Designing a minibinder against a DUF4625 domain-containing protein

We began with an 82-residue minibinder that lay against its target, a DUF4625 domain-containing protein, mainly through its first helix and second strand.

Target: MNNITNKRNKFLVYILLGFTFFSWAACDKGGTPTVDKPLIESLEVGHDNDGIAHPGSDLHLDAAILAPGVIARITLSIHPEGETGWTFERVYTEGYEGLKNADFHEHIDIPADAAEGEYHLHLTVVDKAGNTAETESHLDIVAGEDDHGDHDHDHDH

Starting design: MPKPVSFRYRVGDVEREFEFTSPRLFRRILRMLFRYYEGKDMRVVLEAENGNVVDIEVAADEKDEKFDEILYNFRYLLALQQ

The two are predicted to dock like this:
Amino acid sequence: MNNITNKRNKFLVYILLGFTFFSWAACDKGGTPTVDKPLIESLEVGHDNDGIAHPGSDLHLDAAILAPGVIARITLSIHPEGETGWTFERVYTEGYEGLKNADFHEHIDIPADAAEGEYHLHLTVVDKAGNTAETESHLDIVAGEDDHGDHDHDHDH
Amino acid sequence: MPKPVSFRYRVGDVEREFEFTSPRLFRRILRMLFRYYEGKDMRVVLEAENGNVVDIEVAADEKDEKFDEILYNFRYLLALQQ
Repeated sequence: MNNITNKRNKFLVYILLGFTFFSWAACDKGGTPTVDKPLIESLEVGHDNDGIAHPGSDLHLDAAILAPGVIARITLSIHPEGETGWTFERVYTEGYEGLKNADFHEHIDIPADAAEGEYHLHLTVVDKAGNTAETESHLDIVAGEDDHGDHDHDHDH
Repeated sequence: MPKPVSFRYRVGDVEREFEFTSPRLFRRILRMLFRYYEGKDMRVVLEAENGNVVDIEVAADEKDEKFDEILYNFRYLLALQQ
């Protein structure tokens, strides 16, 4: 059965790896490999990851992050594909900084006057070792007839 | 505070270790790593703080089948630590 052997193997593996690195011990400051850069699972955009939103609506964002060098910050950037439109940037640290893995689960309020069209989203993770990773996704802002009642007290019927 | 399950993996000469308390996050990370190391064999070791260990070898062509097995064992070890 693997369970009993694996306990001994785990201990031996860590001892062997530590012993190997300790063989550099006379100059032990840099004997380990560099820290791997972060990885980001695909950024999910909108309900059911449909990549669609309406002006004035709530945008749901979701990603999984693995950061061996521990998260320093996460930056979300949204900008239009064309020359004009809504732009957005936010830096997240609370709840993320210091973690080696996290669910990025956030909401963004799209302005009621955001221009319709195609947008790029960039999610960037910086770790405390100075490594970065970025993923991109797309958002299509389209006409919405279901205003939140800001001004739809006599819906278009 | 829930006790984490340790997740270690080895692919070729790369060996890494992480801890998780969330099955949802673990599932997403496991899927990410399987995609990142597509086409390569992987060894996965899950360990609870109580010393229970699950060691699973994943051949490159077994990843869909082994994904569910690894996730099941992660949830099992996590539940044992409540």

On that helix, Leu25 rested on target residues Asn101 to Asp103, Ile29 and Leu33 on target Leu66, and Met32 and Tyr36 on target Leu39, while Arg24, Arg28 and Arg35 paired with the target's acidic side chains. The strand brought binder Phe18 against target Leu66 and Pro68. Every structure and outcome here was computed rather than measured, with effects judged by comparing predicted interfaces. All mutations were in the binder, and each trial built on the best design so far, the parent sequence.

Trial 1. Threonine in place of Phe20, phenylalanine in place of Arg28, arginine in place of Met32 and histidine in place of Arg35 greatly destabilized the modelled complex. No reliable pose remained. Arg28 had paired with target Asp62 and Asp103, and Met32 had covered target Leu39 and Ile40, so both charge pairing and nonpolar packing may have suffered. The parent sequence stayed.

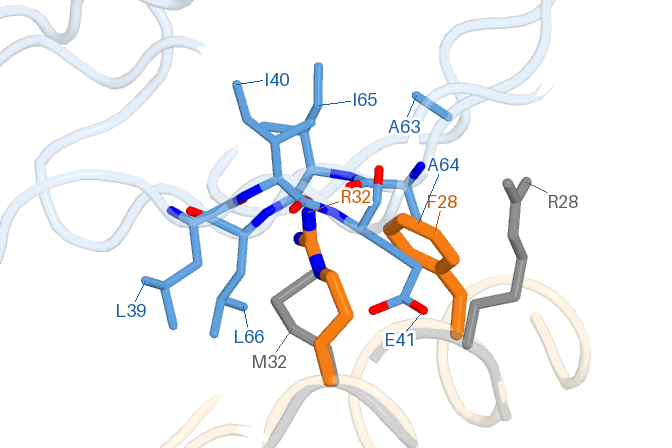
Phe28 and Arg32 overlaid on the earlier pose near target Leu39 and Ala64, with old side chains gray, new ones orange and target residues blue. Throughout, dashed lines are the polar contacts of just the one model drawn; the text follows the consensus of the predictions, so the two can differ.

Trial 2. With isoleucine in place of Val14, glutamate in place of Arg24 and Val53, and arginine in place of Leu25, the complex was predicted to be far less stable. The variant could not be placed with confidence and was dropped. A charge may fit poorly where Leu25 had met target Ala102, though that change was not isolated.

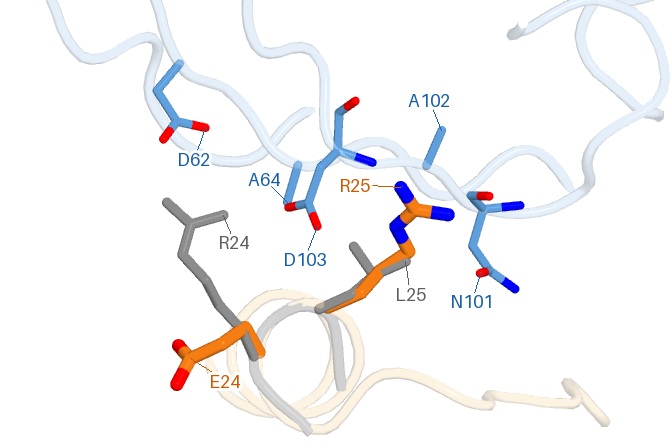
Arg25 and Glu24 overlaid on the earlier pose near target Asp62, Ala102 and Asp103.

Trial 3. The predicted affinity with aspartate in place of Glu19, phenylalanine in place of Leu25, glycine in place of Arg35 and methionine in place of Glu47 fell far below the parent sequence's. The pose was uncertain. Phenylalanine may have crowded leucine's site, while glycine, which tends to loosen helices, could not keep Arg35's salt bridge to target Glu41. None was retained.

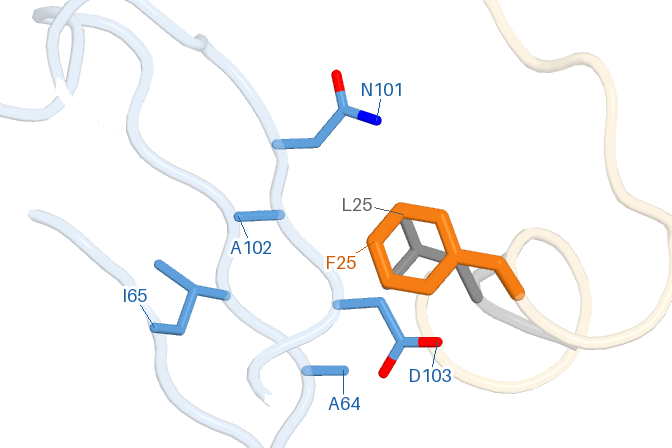
Phenylalanine in place of Leu25, with target Ala64, Asn101 and Ala102.

Trial 4. Methionine in place of Phe18, tyrosine in place of Arg24, aspartate in place of Leu25 and threonine in place of Val54 strongly destabilized the predicted complex and were discarded. No convincing arrangement emerged. Plausibly, an acid was unwelcome where leucine had touched target Asp103, and losing the ring against target Pro68 added to the cost.

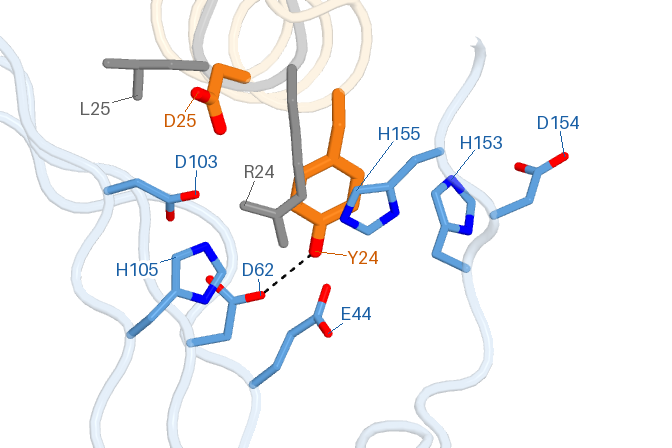
Binder Tyr24 and Asp25, with target Asp62, Asp103 and His105.

Trial 5. With lysine in place of Arg8, the complex was expected to be about as stable as before. The pose shifted, but neither positive side chain made a lasting target contact from the first strand. The parent sequence stood.

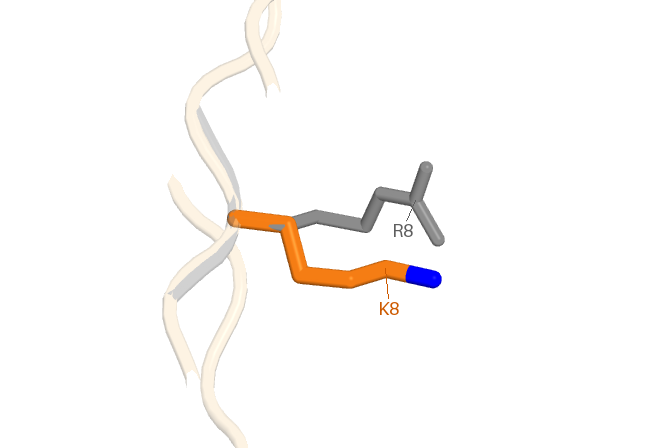
Lysine in place of Arg8, with the old binder overlaid on the new pose.

Trial 6. The computed affinity with isoleucine in place of Glu17, proline in place of Met32, threonine in place of Arg35 and serine in place of Glu47 trailed the parent sequence's badly. The variant found no dependable pose and was set aside. Proline lacks the backbone hydrogen a helix needs, so it may have distorted the segment facing target Leu39 to Glu41.

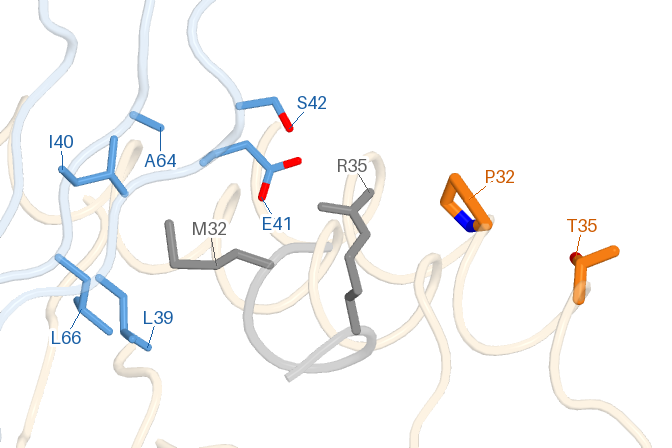
Pro32 and Thr35 overlaid on the earlier pose near target Leu39, Ile40 and Glu41.

Trial 7. Tryptophan in place of Arg16, lysine in place of Arg24, valine in place of Leu25 and alanine in place of Glu47 sharply destabilized the modelled complex and were not kept. The new contacts were unresolved. Arg16 and Glu47 had formed salt bridges with target Asp36 and Lys10, which neutral replacements could not do, and valine may have lacked leucine's reach.

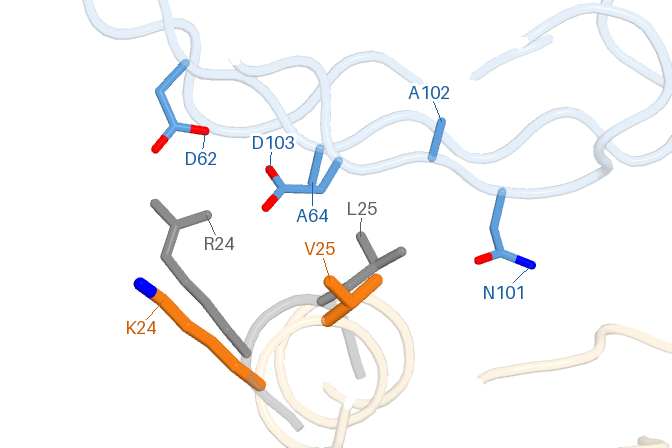
Binder Val25 and Lys24, with target Asp62, Ala102 and Asp103.

Trial 8. With glutamate in place of Arg24 alone, predicted stability was about the same. The salt bridges from this position to target Asp62 and Asp103 disappeared and the pose shifted. Those bridges thus seemed dispensable, and this charge reversal alone could not explain trial 2. The parent sequence remained.

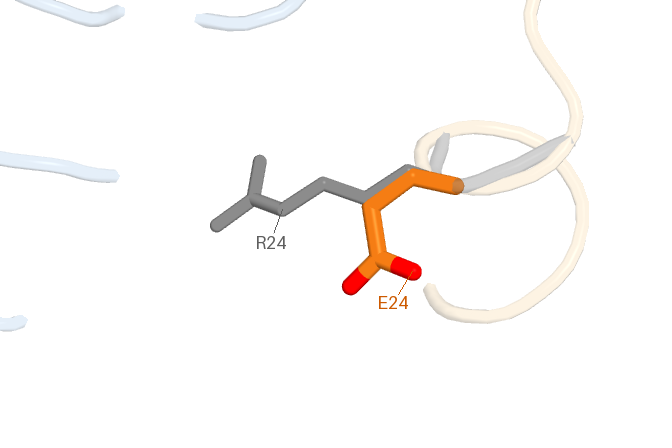
Glutamate in place of Arg24, with the old binder overlaid on the new pose.

Trial 9. The predicted affinity with isoleucine in place of Arg16, tyrosine in place of Arg24 and Arg35, and asparagine in place of Arg28 lagged far behind the parent sequence's. These arginines had engaged target Asp36, Glu41, Asp62 and Asp103. Without them no trustworthy pose appeared, perhaps because too little positive charge faced that acidic surface. The variant was dropped.

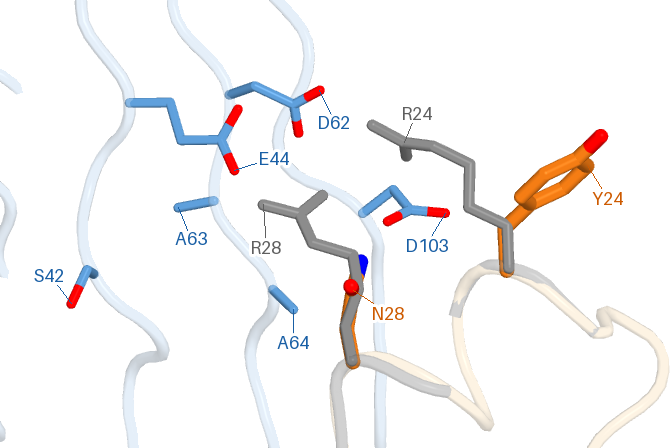
Asn28 and Tyr24 overlaid on the earlier pose near target Asp62 and Asp103.

Trial 10. Asparagine in place of Met1, leucine in place of Met32, aspartate in place of Asn50 and phenylalanine in place of Leu78 stabilized the predicted complex. Leu32 kept methionine's contacts with target Leu39 and Glu41, though not Ile40. Asp50 grazed target Asn6 and Arg8, while the other two made no steady contact. The pose shifted: binder Gly51 and Val53 gained backbone hydrogen bonds to target Lys7 and Thr5, and binder Glu47 paired with that lysine. This added attachment may explain the gain, but no single mutation could be credited. All four entered the parent sequence.

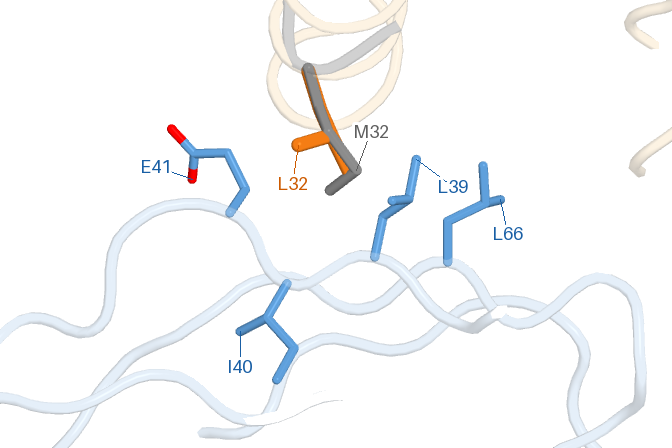
Leucine in place of Met32 near target Leu39 and Glu41, with the old binder overlaid on the new pose.

Trial 11. With glycine in place of Asp61, the modelled complex was about as stable as before. This loop position had no persistent target contact in either form, and aspartate stayed.

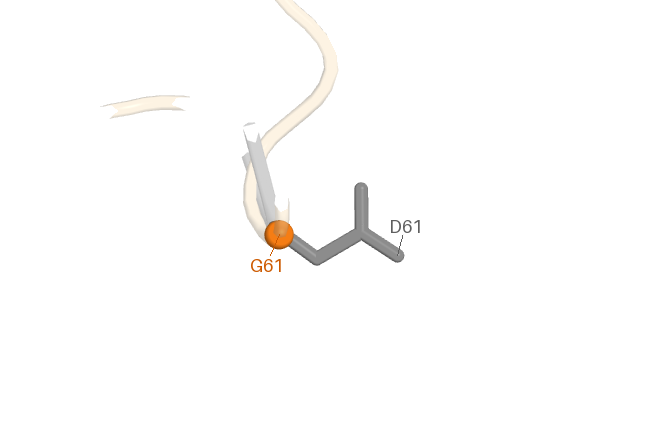
Glycine in place of binder Asp61.

Trial 12. The predicted affinity conferred by valine in place of Leu71 far exceeded that of the parent sequence. Neither residue, on the second helix, steadily touched the target. Elsewhere, binder Ile29 gained contact with target Ile65, while Arg28 lost target Ala63 and Leu32 lost target Glu41. The smaller side chain may have let the binder settle differently, although the contacts gave no direct explanation. Val71 was carried forward.

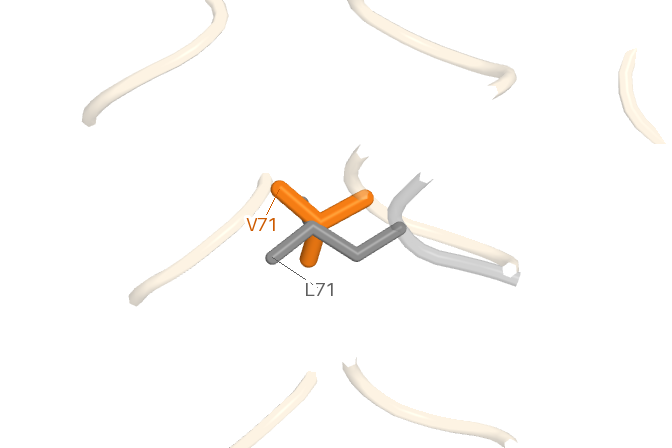
Valine in place of binder Leu71.

Trial 13. Phenylalanine in place of Ile29 greatly destabilized the computed complex. Isoleucine had nestled against target Ala64, Ile65 and Leu66, whereas phenylalanine gave no reliable pose. Both are hydrophobic, so this single change suggested that size and shape mattered here. Isoleucine stayed.

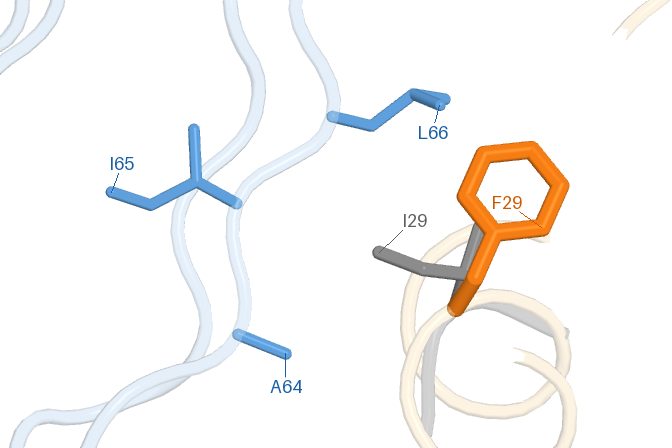
Phe29 overlaid on the earlier pose near target Ala64, Ile65 and Leu66.

Trial 14. With lysine in place of Arg28, the complex was predicted to be far less stable. Arginine by now bridged target Glu41, Asp62 and Asp103; lysine held only the aspartates. Binder Arg35 and Leu32 picked up Glu41, and Leu25 reached target Ala64, but Ile29 lost target Ile65. Arginine's broad, forked tip probably spanned the three acids better, and it was retained.

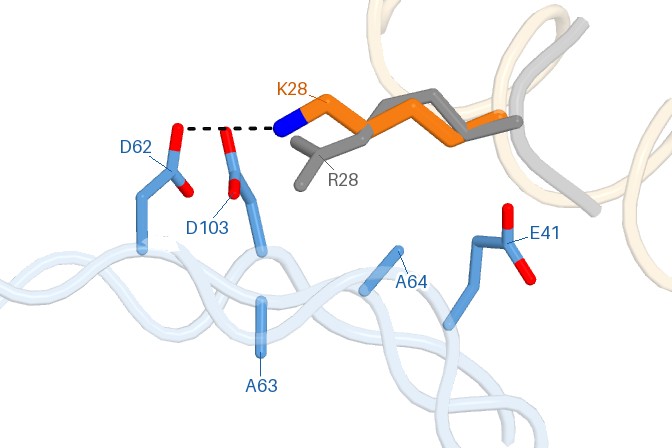
Lysine in place of Arg28, with target Glu41, Asp62 and Asp103.

Trial 15. The expected affinity with arginine in place of Ile29, phenylalanine in place of Tyr37, aspartate in place of Asn52 and leucine in place of Val53 fell far short of the parent sequence's. The placement was uncertain. Arginine may have clashed with isoleucine's nonpolar site, and the hydrogen bonds from Asn52 and Val53 to target Asn6 and Thr5 may also have suffered. Nothing was kept.

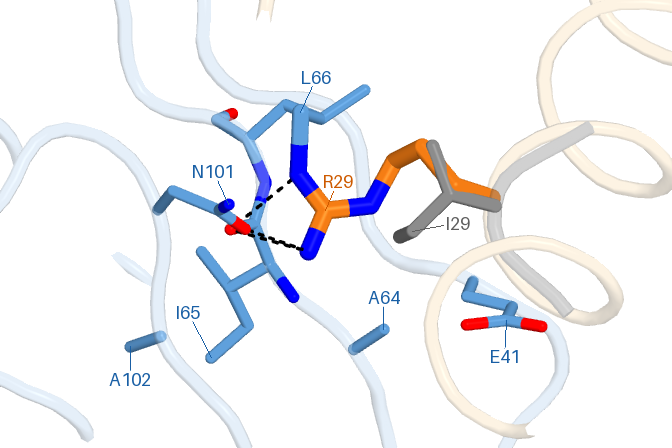
Arginine in place of Ile29, with target Ala64, Ile65 and Leu66.

Trial 16. Lysine in place of Arg16, serine in place of Glu19, tyrosine in place of Glu57 and glutamate in place of Asp64 strongly destabilized the predicted complex and were discarded. Yet Lys16 kept the salt bridge to target Asp36, Ser19 kept the backbone hydrogen bond to target Asn101, and the other two made no steady contact. Despite some gains elsewhere, binder Ile29 again lost target Ile65, at best a partial explanation.

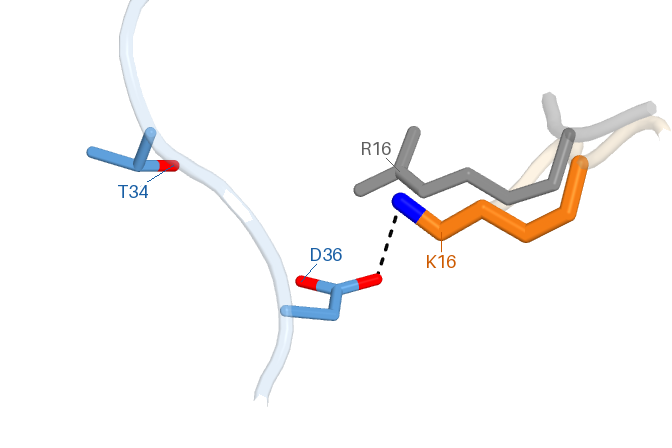
Lysine in place of Arg16, with target Thr34 and Asp36.

The best design came from trial 12. It carried Asn1, Leu32, Asp50, Val71 and Phe78, and was predicted to bind far better than the start, with a confidently modelled interface.

Final design: NPKPVSFRYRVGDVEREFEFTSPRLFRRILRLLFRYYEGKDMRVVLEAEDGNVVDIEVAADEKDEKFDEIVYNFRYLFALQQ

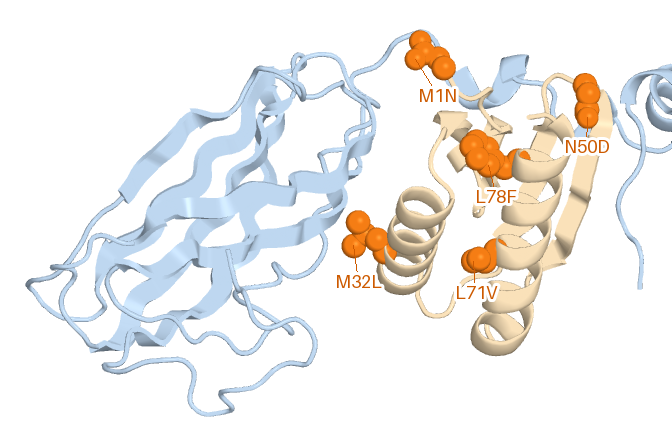
The final complex, with the target pale blue, the binder pale orange and the mutated side chains as orange spheres.

So what did this target want? The predictions favored arginine at binder position 28, facing three target acids, and isoleucine at 29, against target Ala64 to Leu66. Leucine at 25 also seemed preferred, though it was only ever replaced alongside other residues. Binder Phe18, Leu32, Leu33 and Tyr36 supplied the surrounding nonpolar packing, and positions 51 to 53 hydrogen-bonded to target Thr5 to Lys7. Away from the interface, valine was favored over leucine at 71. The predictions tolerated losing Arg24, but argued against lysine at 28, phenylalanine at 29 and, less certainly, charges at the nonpolar sites, helix breakers in the first helix or removing several interface arginines together.